This worked example follows a small, mostly helical binder of 82 residues as it was edited against the YHS domain-containing protein from Microvirga. Every structure and every verdict below was computed, and none was measured at the bench.

Target sequence: MSWCSILGRTIAGLAALCGMSLTASAGQPLVNVRGGDGIAIHGYDPVAYFIAGEPRKGSSGLGVAYSGAQWLFSSETNKRLSVQNPEHYLPAYGGYCAYGVAQGRLLDVDPQSWTILYDHLYLNCPEPIYDLWLGDPMSYIRQADKNWPRLTGQIAVQPQPNASTFPAPNSRNP

Starting binder: MDFYAEIRSLKSPEEFEKFFEERVVKSGDDYKFLRVYYAIKSSDLKGKLKKELIKSLEKLKKKYLKKKNPKLYEIFLKLMKK

Predicted complex (target, then binder):
Amino acid sequence: MSWCSILGRTIAGLAALCGMSLTASAGQPLVNVRGGDGIAIHGYDPVAYFIAGEPRKGSSGLGVAYSGAQWLFSSETNKRLSVQNPEHYLPAYGGYCAYGVAQGRLLDVDPQSWTILYDHLYLNCPEPIYDLWLGDPMSYIRQADKNWPRLTGQIAVQPQPNASTFPAPNSRNP
Amino acid sequence: MDFYAEIRSLKSPEEFEKFFEERVVKSGDDYKFLRVYYAIKSSDLKGKLKKELIKSLEKLKKKYLKKKNPKLYEIFLKLMKK
Repeated sequence: MSWCSILGRTIAGLAALCGMSLTASAGQPLVNVRGGDGIAIHGYDPVAYFIAGEPRKGSSGLGVAYSGAQWLFSSETNKRLSVQNPEHYLPAYGGYCAYGVAQGRLLDVDPQSWTILYDHLYLNCPEPIYDLWLGDPMSYIRQADKNWPRLTGQIAVQPQPNASTFPAPNSRNP
Repeated sequence: MDFYAEIRSLKSPEEFEKFFEERVVKSGDDYKFLRVYYAIKSSDLKGKLKKELIKSLEKLKKKYLKKKNPKLYEIFLKLMKK
């Protein structure tokens, strides 16, 4: 899993073991496209979790490009809802596993491991990890909110002799 | 109707139990017990009604979840103690 979007990262990590300089931990994609073809969250419709209360596969004919990924919807209505309010409907943490982000990792998800809390969709790794997250989701969300900007390289950091960091930006999941 | 919109429109524990039977128990998805709990907790429902719905959910959890899915029941029990 952690290898699929990471050609430069894998090379960098392995070369450190081999003594070669590997130059790139390139920024990870903001959206989880681990299912392939640039398709977000394995082609599951993010609006259906809110409307139907269950996961539903989207149709390749009902897609919208957003944040560098193709999002698929199971109905024209759901597509329109997402276009009108993507910050409401699109999953937290780009659709990566919320437990994983709390642990400082970008991991793929099981689209069946989902929770809506405070009007935001959280996707997770499959059981048993999803069960761990369910036992204390607010603690994991707080840690994931802290980790997310650094995992995606979204914090602007100027070169400085001391490694000062900016505060984490406001959470996308209020 | 929007699943979460239905929860926000509930006016009584009796309406909630009907909704729960139709949308949660019939679905066969045990995780919906926890999802409904979080929907109620995070909602702007009036405090008295919110407490009544949570009490109803505790009763439904014991009735339907304890035997069917003891692992998830224990997670839910632990969660509600917080």

In the starting model, three stretches of the binder met the target. At its front end, Asp2 and Phe3 lay against the target's Ile51 and Gly53, Tyr4 packed on the target's Phe50, Trp114 and Ile116, and Arg8 formed a salt bridge with the target's Asp119. The third helix ran through the middle of the interface. Its Tyr31 reached the target's Glu127, Tyr130, Asp131 and Leu134, its Arg35 bonded to the backbone of Gln112 and Trp114 and to Tyr130, and its Tyr38 packed on Leu117 and Pro137. From the fifth helix, Lys71 paired with the target's Asp131, and Ile75 packed on Asp131 and Leu134.

Each round tried edits on the template, meaning the best design so far.

## Round 1: positions 8 and 31

The edits were Arg8 to His and Tyr31 to Trp. According to the prediction, they made the binder much worse at holding the target, so the template stayed as it was. Arg8 had formed a salt bridge with the target's Asp119, while Tyr31 had hydrogen-bonded to Glu127 and Asp131 and packed on the helix around them. The edited complex could not be placed reliably, so its new contacts cannot be read. One likely factor is that Trp keeps an aromatic ring but lacks tyrosine's hydroxyl; the share due to His8 is unknown.

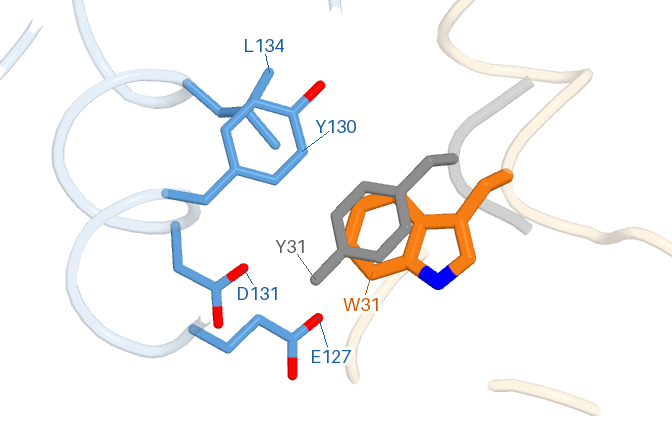
Tyr31 to Trp near the target's Glu127, Tyr130, Asp131 and Leu134, with the old side chain in gray, the new one in orange and the target's residues in blue. These views use one predicted model apiece and draw its polar contacts as dashes; the description keeps to bonds found in a majority of the models.

## Round 2: positions 80 and 82

The edits were Met80 to Lys and Lys82 to Gln, near the binder's tail. The pair was predicted to leave the binder's hold on the target tighter than the template's, and both edits were carried forward. Neither residue did much at the interface: position 80 had no steady contact before or after, and position 82 only grazed the target's Gly135 in both models. The visible gain lay elsewhere, where the binder's Lys71 added a salt bridge with the target's Glu127 and packed on Asp131. How the edits might have caused that is not clear from the contacts.

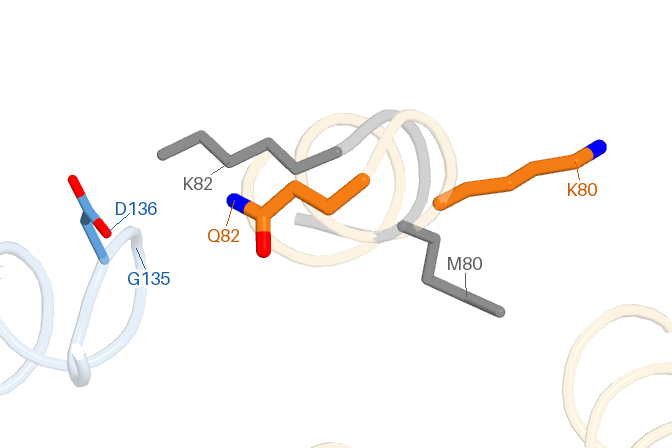
Lys82 to Gln and Met80 to Lys near the target's Gly135 and Asp136.

## Round 3: positions 35 and 75

The edits were Arg35 to Lys and Ile75 to Gln. In comparison to the template, the binder carrying them showed a large predicted loss of affinity, and they were dropped. Lys35 kept a hydrogen bond to the backbone of the target's Gln112 but lost those to Trp114's backbone and to Tyr130. Gln75 gained a bond to the backbone of Asp131, and the binder's Lys71 lost its salt bridge with Glu127. Lysine keeps arginine's charge but has fewer groups for hydrogen bonding, which may be part of the cost.

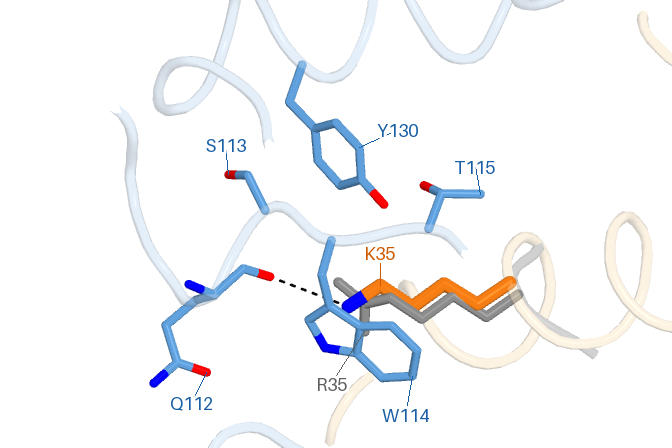
Arg35 to Lys near the target's Gln112, Ser113, Trp114, Thr115 and Tyr130.

## Round 4: positions 35 and 71

The edits were Arg35 to Tyr and Lys71 to Arg. The short version was much worse binding, as predicted, and the template stood. Arg35 had bonded to the target's strand backbone and to Tyr130, while Lys71 had bridged the acidic Glu127 and Asp131. The new complex had no trustworthy placement, so the fate of these contacts is unknown. Since Arg71 kept its positive charge, the loss of charge at position 35 is the plainer suspect, though the round did not separate the two.

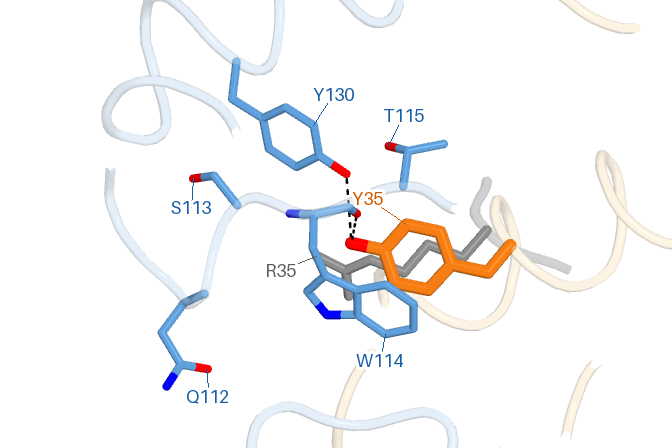
Arg35 to Tyr near the target's Gln112, Ser113, Trp114, Thr115 and Tyr130.

## Round 5: positions 38 and 67

The edits were Tyr38 to Leu and Lys67 to Glu. With both in place, the complex was predicted to form more readily than the template's, and they were carried forward. Tyr38 had packed on the target's Leu117 and Pro137 and bonded to the backbone of Leu134. Leu38 kept only the packing on Leu117, while the binder's Leu79 now packed on Pro137. Position 67 touched nothing steadily in either model. A greasy side chain against Leu117 is a reasonable match, but the count of contacts at position 38 fell, so the gain is only partly explained.

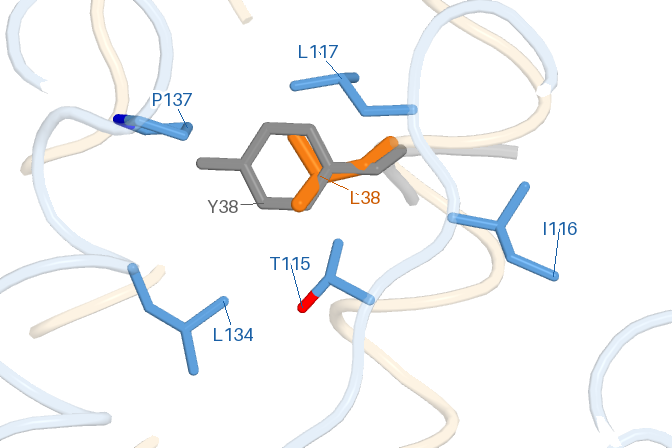
Tyr38 to Leu near the target's Thr115, Ile116, Leu117, Leu134 and Pro137.

## Round 6: positions 2 and 79

The edits were Asp2 to Thr and Leu79 to Ser. Recognition of the target was predicted to be far poorer than in the template, which was kept. Thr2 still packed on the target's Ile51. Leu79 had packed on Gly135 and Pro137, whereas Ser79 only grazed Leu134 and Gly135, as might be expected of a small polar side chain. Further off, the binder's Tyr4 lost its packing on Phe50 and Trp114, and Arg8 lost its salt bridge with Asp119. Which edit disturbed that end cannot be told.

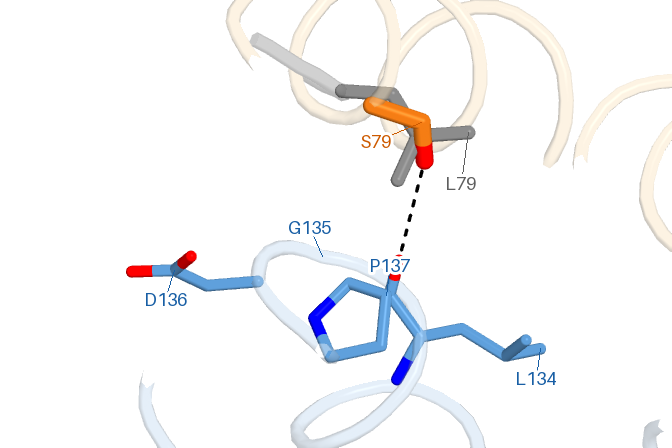
Leu79 to Ser near the target's Leu134, Gly135, Asp136 and Pro137.

## Round 7: positions 2 and 75

The edits were Asp2 to Tyr and Ile75 to Asn. According to the prediction, they made the binder much worse at holding the target, and neither was kept. Tyr2 packed on the target's Ile51 just as Asp2 had. Ile75 had packed on Asp131 and Leu134, but Asn75 made only slight contact with either. Asparagine is smaller and more polar than isoleucine, so weaker packing on Leu134 probably contributed.

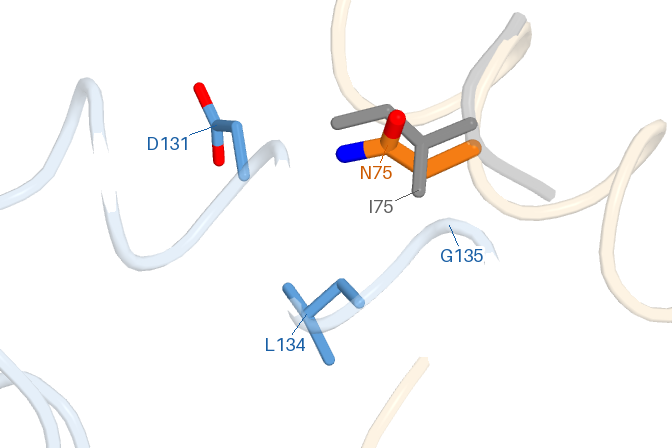
Ile75 to Asn near the target's Asp131, Leu134 and Gly135.

## Round 8: positions 31 and 78

The edits were Tyr31 to Ser and Lys78 to Met. They were predicted to leave the binder's hold on the target much looser than the template's, and the template was unchanged. Tyr31 had bonded to the target's Glu127 and Asp131 and packed on both, as well as on Tyr130 and Leu134. Ser31 made no steady contact at all. Met78 did pack on Gly135, which Lys78 had only brushed, but this did not offset the damage. Serine has a hydroxyl but no ring, and it is probably too small to replace tyrosine here.

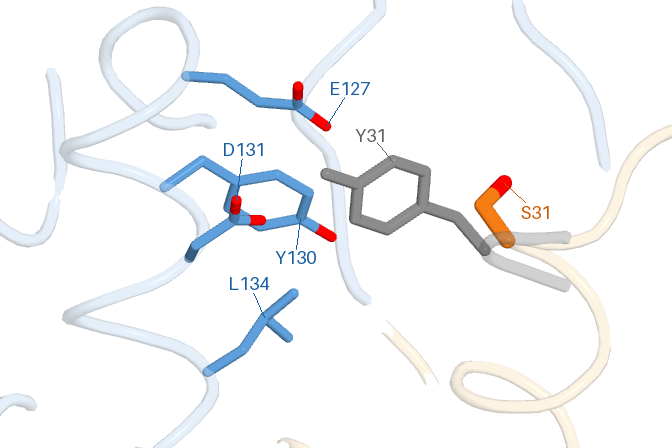
Tyr31 to Ser near the target's Glu127, Tyr130, Asp131 and Leu134.

## Round 9: positions 42 and 65

The edits were Ser42 to Ala and Leu65 to Phe. In comparison to the template, the binder carrying them showed a predicted gain in affinity for the target, and both were carried forward. Ser42 had packed on the target's Leu117 and Tyr118 and bonded to Tyr118's backbone; Ala42 kept only the packing on Tyr118. Position 65 had no steady contact with the target before or after. The contacts therefore do not explain the gain, and the two edits cannot be told apart.

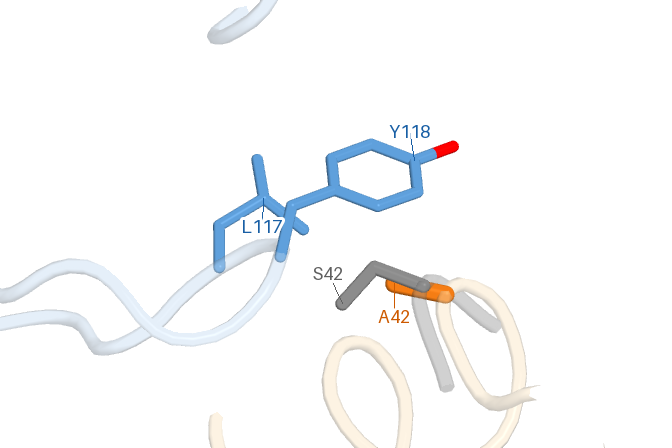
Ser42 to Ala near the target's Leu117 and Tyr118.

## Round 10: positions 4 and 29

The edits were Tyr4 to Ser and Asp29 to Gln. The short version was much worse binding, again as predicted, and the template stayed. Tyr4 had packed on the target's Phe50, Trp114 and Ile116, with its backbone bonded to that of Phe50. Asp29 had only grazed Trp114. The edited complex gave no dependable placement. Serine offers far less surface than tyrosine to a greasy, aromatic patch, which makes the loss at position 4 a likely contributor.

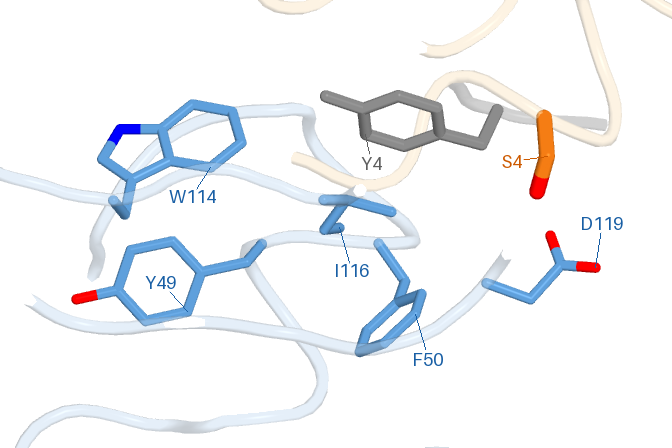
Tyr4 to Ser, laid onto the earlier design's pose, near the target's Tyr49, Phe50, Trp114, Ile116 and Asp119.

## Round 11: positions 1 and 3

The edits were Met1 to Tyr and Phe3 to Ile. With them, the complex was predicted to form far less readily than the template's, and they were set aside. Position 1 brushed the target's Ile51 in both models. Phe3 had packed on Ala52 and Gly53, with a backbone bond to Ile51; Ile3 lost that packing, and its backbone bonded to Phe50 instead. The neighboring Tyr4 lost its own backbone bond to Phe50 and its packing on Trp114. Isoleucine is greasy but lacks the aromatic ring, which may matter here.

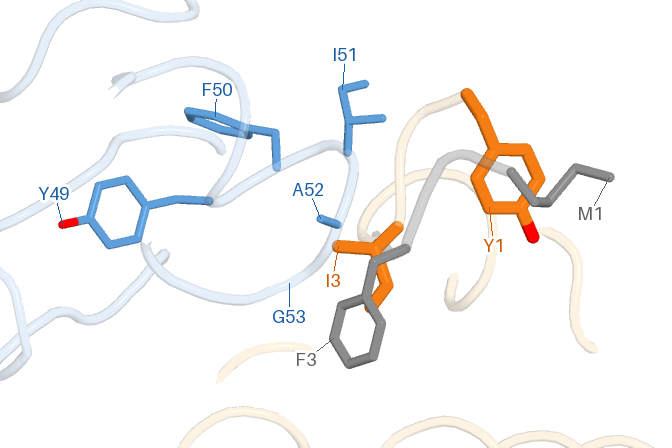
Phe3 to Ile and Met1 to Tyr near the target's Tyr49, Phe50, Ile51, Ala52 and Gly53.

## Round 12: positions 35 and 42

The edits were Arg35 to Gln and Ala42 to Ser, the second undoing an earlier change. Recognition of the target was predicted to be far poorer than in the template, which was retained. Gln35 kept the bond to Trp114's backbone and the packing on Trp114, and added a bond to Tyr130. Ser42 regained its packing on Leu117 and its bond to Tyr118's backbone. On paper nothing was lost, so the contacts do not account for the result.

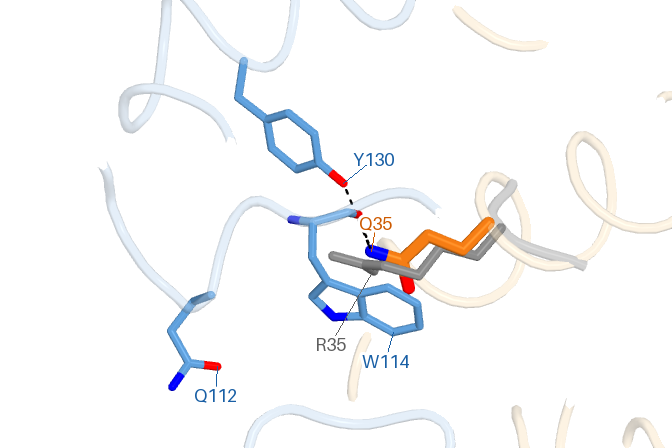
Arg35 to Gln near the target's Gln112, Trp114 and Tyr130.

## Round 13: positions 2 and 82

The edits were Asp2 to Glu and Gln82 to Lys, the latter restoring the starting residue. According to the prediction, they made the binder much worse at holding the target, and the template was kept. Asp2 had packed on the target's Ile51, while Gln82 had bonded to the backbone of Gly135 and packed on Asp136. No reliable placement came out for the edited complex. Glu2 kept the negative charge of Asp2, so charge alone does not explain any effect there.

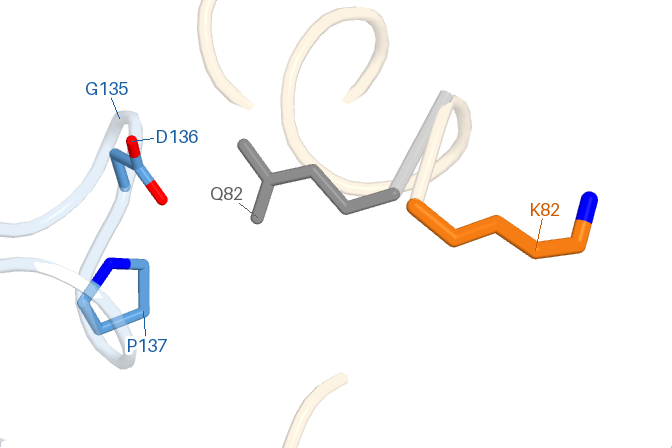
Gln82 to Lys, laid onto the earlier design's pose, near the target's Gly135, Asp136 and Pro137.

## Round 14: positions 3 and 31

The edits were Phe3 to Asn and Tyr31 to Pro. They were predicted to leave the binder's hold on the target much looser than the template's, and neither was carried forward. Phe3 had packed on the target's Ala52 and Gly53, and Tyr31 had held Glu127 and Asp131. The new complex could not be placed with confidence. Proline tends to disrupt helices and has neither ring nor hydroxyl like tyrosine's, so it was probably a poor fit within the third helix.

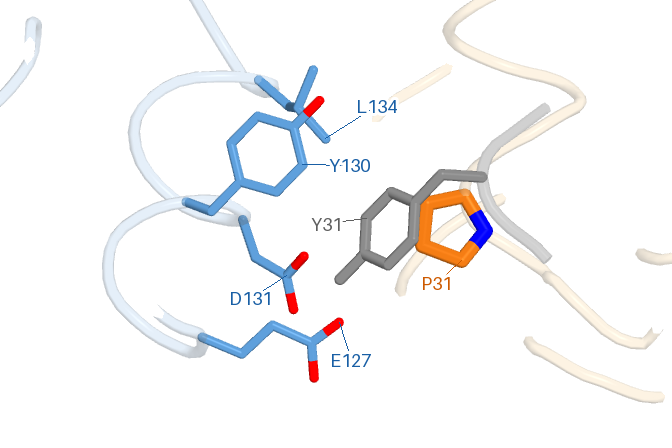
Tyr31 to Pro near the target's Glu127, Tyr130, Asp131 and Leu134.

## Round 15: positions 31 and 38

The edits were Tyr31 to Trp and Leu38 to Tyr, the latter again a return to the starting residue. In comparison to the template, the binder carrying them showed a large predicted loss of affinity, and the template stood. Tyr31 had bonded to the target's Glu127 and Asp131, and Leu38 had packed on Leu117. The placement was again unreliable. As in the first round, the missing tyrosine hydroxyl may have counted, but Tyr38 could have contributed too.

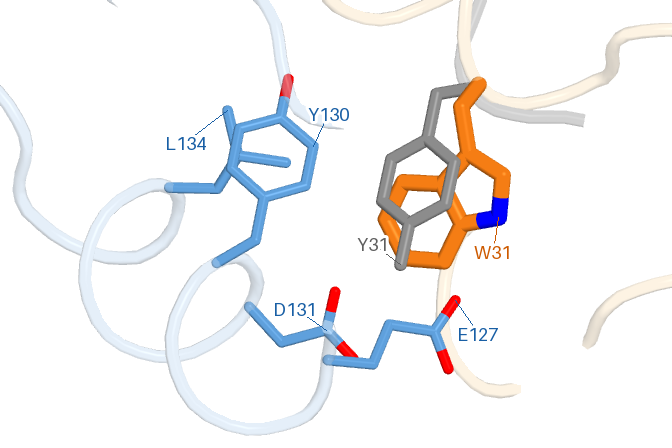
Tyr31 to Trp, laid onto the earlier design's pose, near the target's Glu127, Tyr130, Asp131 and Leu134.

## The final design

The best design overall was the template left by the ninth round, carrying the edits at positions 38, 42, 65, 67, 80 and 82. It was predicted to bind far better than the starting design.

Final binder: MDFYAEIRSLKSPEEFEKFFEERVVKSGDDYKFLRVYLAIKASDLKGKLKKELIKSLEKLKKKYFKEKNPKLYEIFLKLKKQ

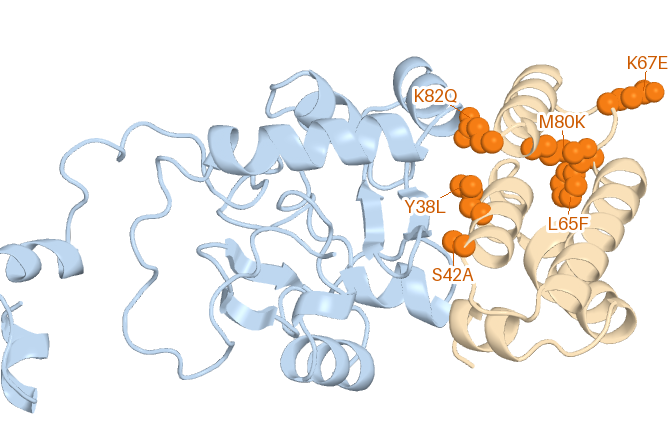
The whole final complex, with the target in pale blue, the binder in pale orange and the side chains that differ from the start as orange spheres.

## What this target wants from a binder

The predictions favor a tyrosine at position 31, facing the target's Glu127, Tyr130, Asp131 and Leu134. Trp, Ser and Pro all came out far worse there, each in company with another edit. They also favor arginine at position 35, beside Trp114: Lys, Tyr and Gln each fared far worse, so neither charge nor hydrogen bonding alone seems to be enough.

At the front end, aromatic residues at positions 3 and 4 suit the surface around Phe50, Ala52, Gly53 and Trp114. Asp2 is best left alone, though its three replacements were never tested singly and the reason is unclear. Arg8 and Lys71 offer positive charge to the target's acidic Asp119, Glu127 and Asp131.

Greasy side chains are favored at positions 75 and 79, near Leu134 and Pro137, where polar replacements accompanied large losses. Leu38, Ala42 and Gln82 each arrived with a gain, and reverting each accompanied a loss, but always alongside another edit. What to avoid, then, is trimming the aromatic anchors, putting small polar residues on the greasy patches, and judging an edit by its number of contacts alone.